Side-chain replacements in a nanobody against a tail protein

The target is a tail protein from Pseudomonadota.

Target sequence: MNNDTQNSAIIELDEPIKRGDNFITSLTVRKPKAGALRGISLIELANLNVSALQIVLPRITEPTLTAHDIANMDPADLLAVGAEVAGFLASKADRLSVSPAK

Starting nanobody, with both chains numbered sequentially: QVQLVETGGGLVQAGGSLRLSCAASGSTSNILINGWFRQAPGKEREFVATITVKRGRTYYADSVKGRFTISRDNGKNMVYLQMHSLKPEDTAIYYCAAVVRNPVNPPWGRYYWGQGTQVTVSS

Predicted starting complex, target first:
């Protein structure tokens, strides 16, 4: 069984997404497997391209977001979610180069 | 648990002004949106205004835009509805509302409601 804290991130939304009489107030964004990235430019995703996010986020968010949700999402919330996705694409070498010893 | 208590309702003549206040208590750090709704006799509760807590963005029903202003004192968990140019059609019970994150069921939130304050606009 995987430890979701190691392979996912929780994002608290500044502007909740309405679902009927309830609201989505936070998202779990899972690390995308290669299959979830099919059909998506990794460069565009790393640069937070909105069209790329609209394709990938429905595959990796809990609760599941729709493309419509993403199109109407608060820009700061979308940036926060996109940054986590881009972070999952970063290599371990990139993270180690930001060593606190510097 | 969040509790909301409205004050400031009353009787006012058409064209007059009134300011409603709402004090929030309890788990207030989980409030994401504050708002005001109203319900006239025999009608469904209707949206009036909302304000987002973090960014302060405001939204208004078409029927009140330009006449009502929602605001929030972040430090005191107080929400206000400043009402101007009041009309008899504005007569209703006004409810303070909050969208609150549910810490036990984290992805989901819902509205919590105050008990309401009566606003009566006489012609």
């Amino acid at each position: 069984m995987n430890n979701d804290t190691q392979n996912s991130a929780i994002i608290e939304l500044d502007e909740p997404i309405k679902r009927g009489d309830n609201f989505i107030t936070s998202l779990t964004v899972r690390k995308p497997k290669a299959g979830a990235l099919r059909g998506i430019s990794l460069i565009e995703l790393a640069n937070l391209n909105v069209s790329a996010l609209q394709i990938v986020l429905p595959r990796i968010t809990e609760p599941t977001l729709t493309a419509h949700d993403i199109a109407n999402m608060d820009p700061a919330d979308l940036l926060a979610v996109g940054a986590e996705v881009a972070g999952f694409l970063a290599s371990k070498a990139d993270r180690l180069s930001v060593s606190p010893a510097k | 648990q969040v509790q909301l208590v409205e004050t400031g309702g009353g009787l006012v003549q058409a064209g007059g002004s009134l300011r409603l206040s709402c004090a929030a208590s309890g788990s207030t750090s989980n409030i994401l949106i504050n708002g005001w709704f109203r319900q006239a006799p025999g009608k469904e509760r209707e949206f009036v205004a909302t304000i987002t807590v973090k960014r302060g963005r405001t939204y208004y029903a078409d029927s009140v835009k330009g006449r009502f202003t929602i605001s929030r004192d972040n430090g005191k968990n107080m929400v206000y509805l400043q009402m101007h140019s009041l009309k008899p059609e504005d007569t209703a019970i006004y409810y303070c509302a909050a969208v609150v994150r549910n810490p036990v069921n984290p992805p989901w939130g819902r509205y919590y409601w105050g008990q309401g304050t009566q606003v009566t606009v006489s012609s």

All structures and binding effects here are computed, not measured, and may be mistaken.

The first trial is R55Y, in CDR2, where the binder's Arg55 forms salt bridges with the target's Asp14 and Asp74. The variant is predicted to bind worse, and it has no reliable docked position. Tyrosine cannot pair with acids by charge, which is the likely cost. The starting design remains the template, the best design so far.

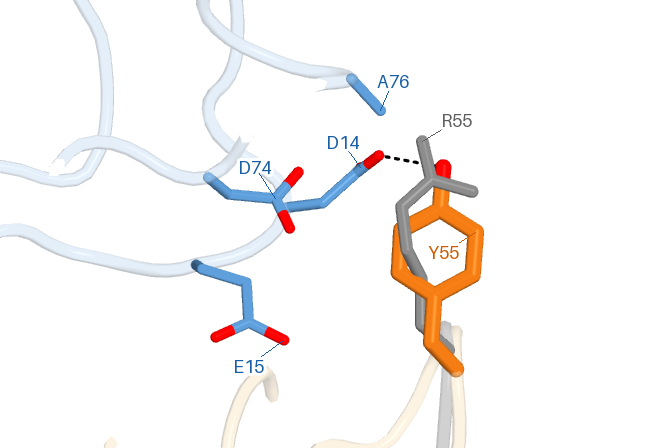
R55Y near the target's Asp14, Glu15 and Asp74, with the old side chain gray, the new one orange and target residues blue. The close-ups each come from a single predicted structure, whose polar contacts are dashed; only those that persist from model to model count as bonds in the text.

Next is T52H, also in CDR2, where Thr52 rests against the target's Glu15. Carrying it, the binder is expected to attach with about equal firmness. Histidine keeps that contact, though the binder's Arg101 no longer lies against the target's Glu12. A modest polar ring seems tolerable, but the template keeps threonine.

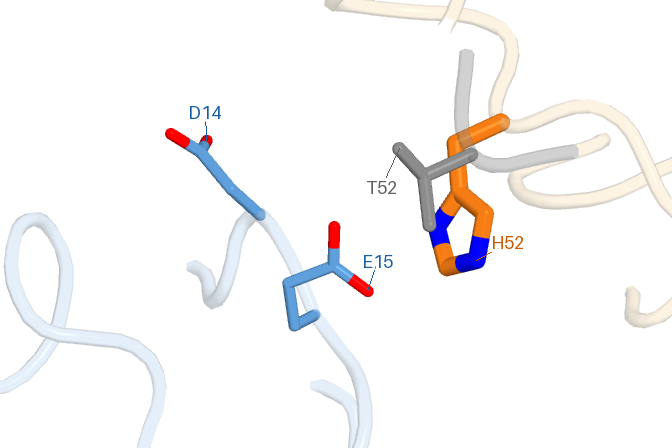
T52H beside the target's Asp14 and Glu15.

R110W replaces a CDR3 arginine that only grazes the target's Asn22 and Phe23. The complex is predicted to form more readily, and this variant becomes the template. Trp110 itself makes no lasting target contact. Elsewhere, the binder's Ile33 and Thr50 now meet the target's Phe23, and its Phe47 meets the target's Lys18, while its Arg57 loses a salt bridge to Asp74. The benefit may be indirect, through how the loop sits.

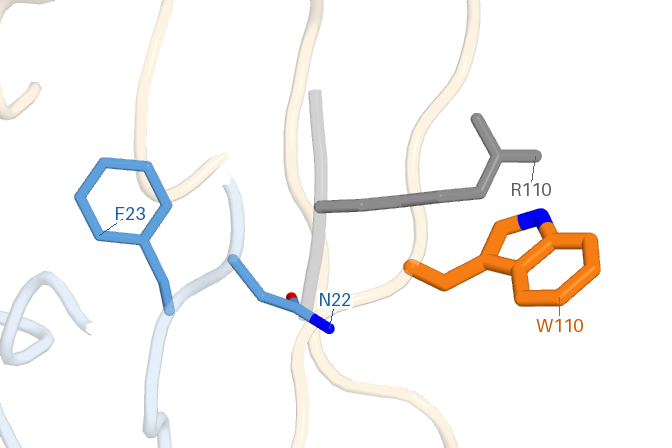
R110W near the target's Asn22 and Phe23.

R101F changes a CDR3 arginine that forms a salt bridge with the target's Glu12 and hydrogen bonds to the backbone of Leu13 and Thr25. In predicted binding, the template has a large advantage. The variant finds no convincing pose, presumably because a phenyl ring offers neither the charge nor the hydrogen-bond donors.

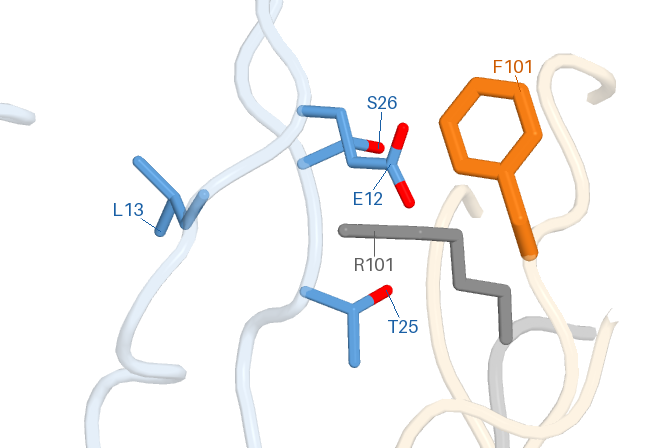
R101F with the target's Glu12, Leu13 and Thr25.

W108I alters the CDR3 tryptophan nestled against the target's Arg19, Asn22, Phe23, Ile24 and Pro63. It probably leaves the binder holding on far less tightly. No dependable complex emerges. Isoleucine is hydrophobic too, but likely too small to cover what the broad indole ring does.

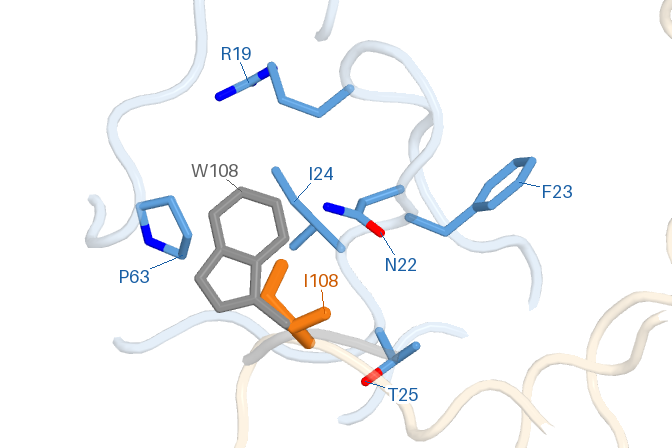
W108I among the target's Arg19, Phe23, Ile24 and Pro63.

R55Y now goes onto the Trp110 template, where Arg55 lies along the target's Glu15, hydrogen bonds to it through the backbone and pairs with Asp74. The variant is predicted to bind far worse. Again its placement is uncertain, which suggests that this acidic patch favors a positive charge in both backgrounds.

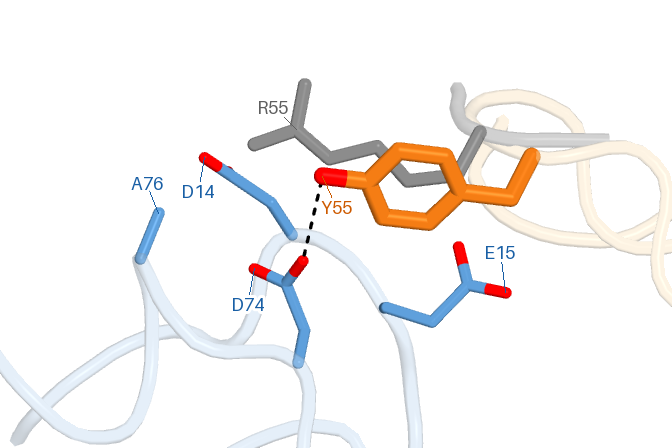
R55Y near the target's Glu15 and Asp74.

Y111I replaces a CDR3 tyrosine that hydrogen bonds to the backbone of the target's Asp21. With it, the binder is expected to attach less firmly. Ile111 touches the target's Phe23 instead, and CDR2 contacts shift. Arg55 settles against the target's Asp74, and Arg57 trades its bond to Asn72 for salt bridges with Glu15 and Asp74. The binder's Thr50 and Tyr59 lose the target's Phe23 and Lys18, respectively. The new contacts apparently do not make up for the lost ones.

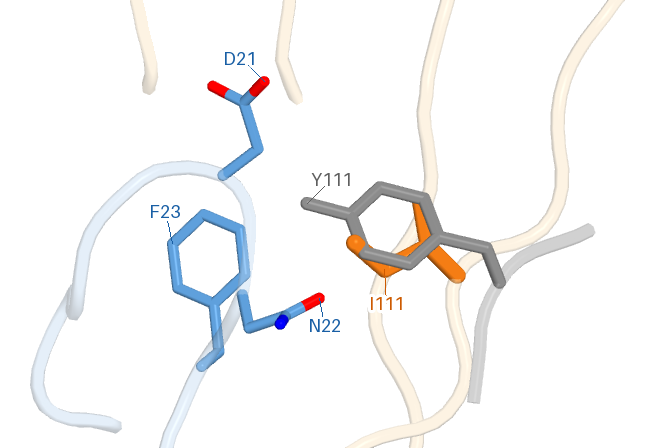
Y111I beside the target's Asp21 and Phe23.

I33L swaps isomers in CDR1, where Ile33 sits against the target's Pro16 and Phe23. The complex is predicted to form much less readily, with no trustworthy pose. Size and hydrophobicity are unchanged, so shape is the likely issue: leucine branches one carbon farther from the backbone.

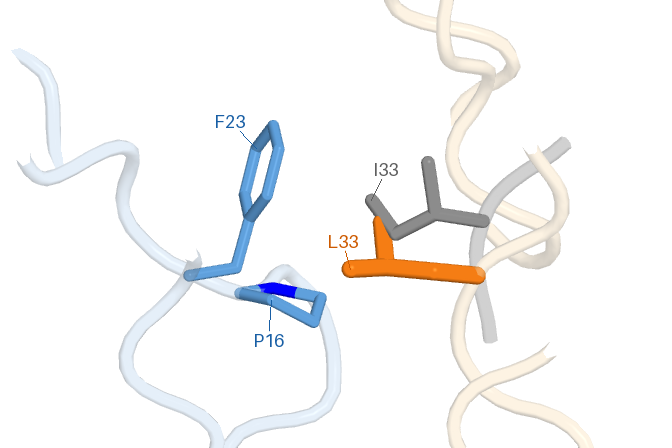
I33L with the target's Pro16 and Phe23.

Y111V returns to the tyrosine bonded to the backbone of the target's Asp21. The computed comparison strongly favors the template. Val111 keeps no consistent hold on the target, and the binder's Tyr59 again loses the target's Lys18. Both aliphatic replacements lack tyrosine's reach and hydroxyl, and the shorter one fares worse.

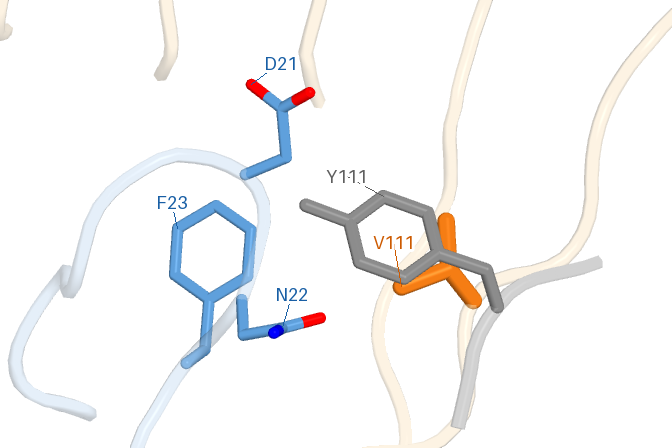
Y111V near the target's Asp21 and Phe23.

R57K changes a CDR2 arginine that hydrogen bonds to the backbone of the target's Asn72. It probably leaves binding about as tight, and the template stays. Lysine only brushes the target's Glu15 and Asn72, so that bond seems dispensable, at least while the positive charge remains.

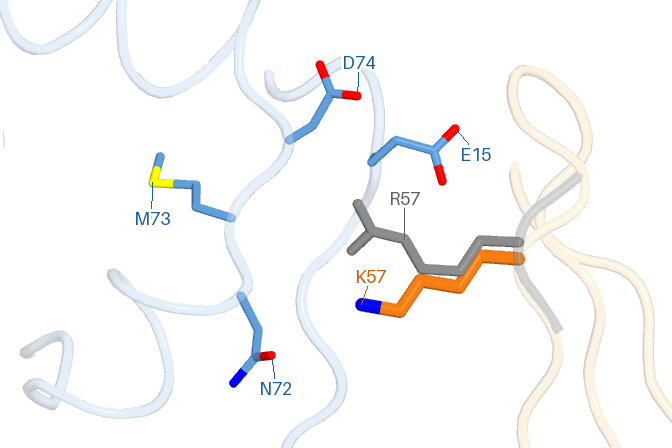
R57K near the target's Glu15 and Asn72.

L32Q replaces the CDR1 leucine lying against the target's Pro16 and Thr25. This variant is predicted to bind far worse and cannot be placed reliably. A polar amide is probably a poor substitute against the proline ring and threonine methyl group.

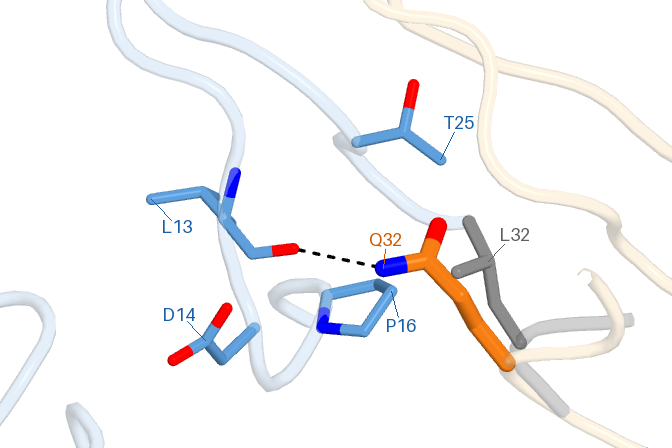
L32Q with the target's Pro16 and Thr25.

W108E puts an acid in place of the tryptophan that spans the target's Arg19, Asn22, Phe23, Ile24 and Pro63. The binder is then expected to attach far less firmly. Glu108 merely skims the target's Phe23 and Thr25 and forms no salt bridge with Arg19. Losing the large ring and bringing charge to a mostly nonpolar patch could both contribute.

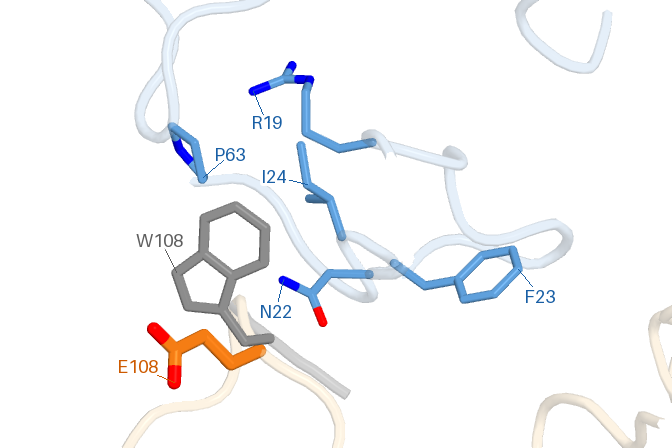
W108E among the target's Arg19, Phe23, Ile24 and Pro63.

T52R changes the threonine that, in this template, both touches and hydrogen bonds to the target's Glu15. The modelled complex forms much less readily, and no credible pose appears. Arginine might seem a natural partner for glutamate, but it may be too long for a site that accepted histidine in the starting design.

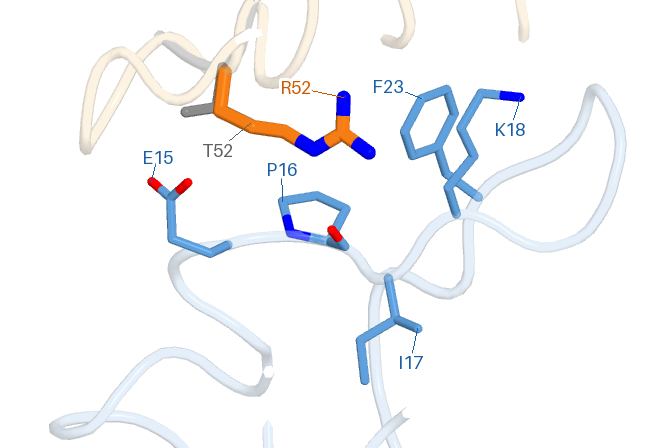
T52R laid onto the template's pose, with the target's Glu15, Pro16 and Lys18.

R55N revisits the arginine that runs along the target's Glu15 and pairs with Asp74. Predicted binding favors the template by a wide margin, and the variant has no settled position. With both a bulky and a small neutral residue faring poorly, the positive charge looks like the missing feature.

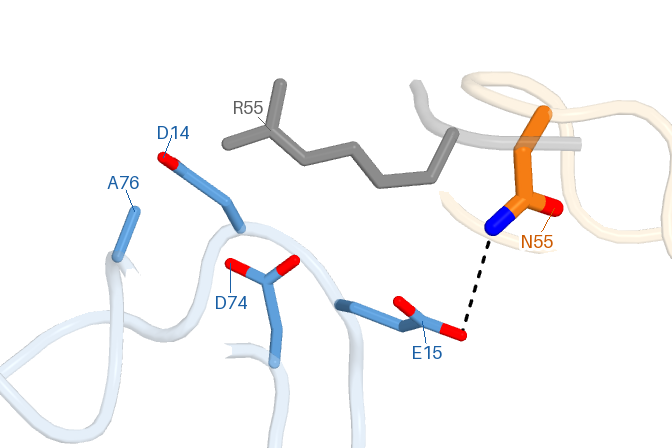
R55N near the target's Glu15 and Asp74.

T50N replaces a CDR2 threonine that touches the target's Phe23. It probably leaves the binder gripping far less tightly. The variant does not dock convincingly, perhaps because a more polar amide takes the place of threonine's compact, methyl-bearing branch beside the aromatic ring.

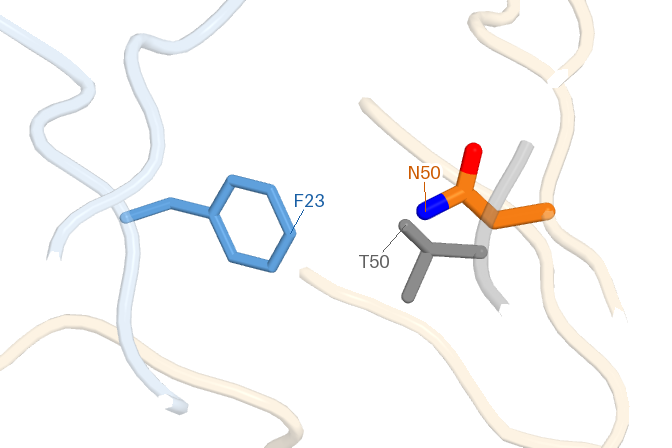
T50N beside the target's Phe23.

L32T shortens the leucine in contact with the target's Pro16 and Thr25. The variant is predicted to bind far worse, again without a reliable pose. Glutamine and threonine differ in length but are both polar, which points to a need for leucine's nonpolar bulk.

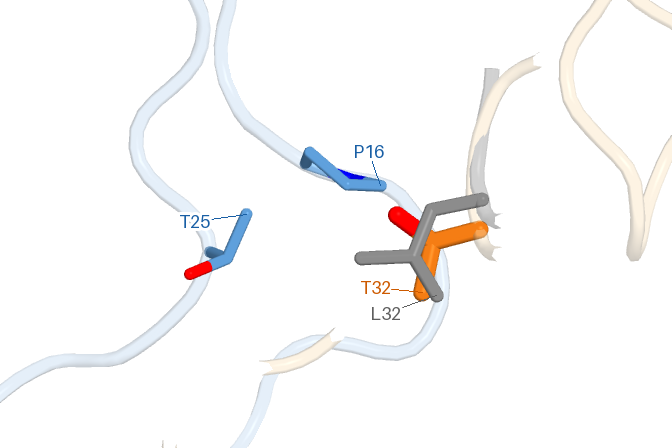
L32T with the target's Pro16 and Thr25.

I33V trims one carbon from the isoleucine that meets the target's Pro16 and Phe23. Carrying it, the binder is expected to attach more firmly, and this becomes the template. Valine touches the same residues, so the contacts alone do not explain the gain. Unlike leucine, it keeps the branch next to the backbone, and it may fit a tight space more comfortably.

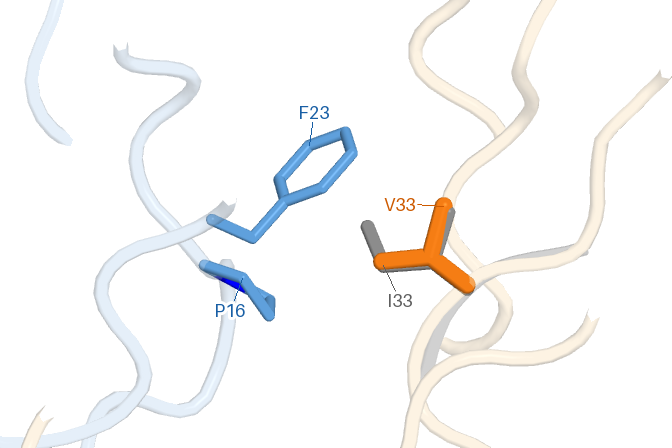
I33V with the target's Pro16 and Phe23.

W108I is tried on the Val33 template, where Trp108 still covers the target's Arg19, Asn22, Phe23, Ile24 and Pro63. The complex is predicted to form less readily, though the drop is smaller than before. Ile108 reaches only the target's Asn22 and Ile24, while the binder's Tyr59 picks up Phe23. Reduced coverage is again the likely cost, and tryptophan stays.

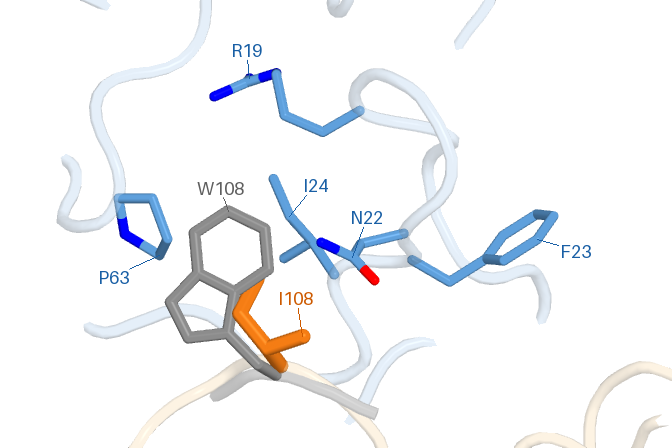
W108I among the target's Asn22, Phe23 and Ile24.

The best design overall is I33V+R110W, which has a confidently modelled interface and is predicted to bind far better than the start.

Final sequence: QVQLVETGGGLVQAGGSLRLSCAASGSTSNILVNGWFRQAPGKEREFVATITVKRGRTYYADSVKGRFTISRDNGKNMVYLQMHSLKPEDTAIYYCAAVVRNPVNPPWGWYYWGQGTQVTVSS

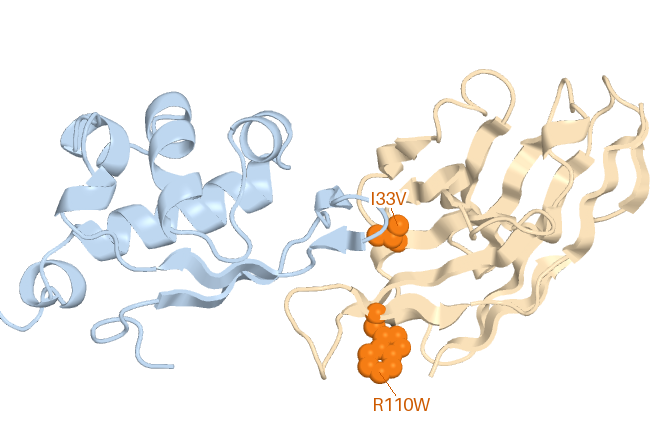
The final complex, with the target pale blue, the binder pale orange and the side chains of Val33 and Trp110 as orange spheres.

For this target, the predictions favor close-fitting, largely nonpolar side chains around its Pro16 and Phe23. On the binder, that means leucine at 32, a small beta-branched residue at 33, preferably valine, threonine at 50 and the broad ring of Trp108. CDR3 also pairs backbone to backbone with the target's Phe23, Thr25 and Ser26 through Pro107 and Gly109, which were not varied.

Around that core, the predictions favor the binder's Arg55 facing the target's Glu15 and Asp74, Arg101 facing Glu12, Thr52 bonded to Glu15 and Tyr111 reaching the backbone of Asp21. Position 57 accepts lysine or arginine, and tryptophan is preferred to arginine at 110 despite making no steady contact. They argue against neutralizing 55 or 101, shrinking 108 or 111, adding polarity at 32 or 50, and placing leucine at 33 or arginine at 52.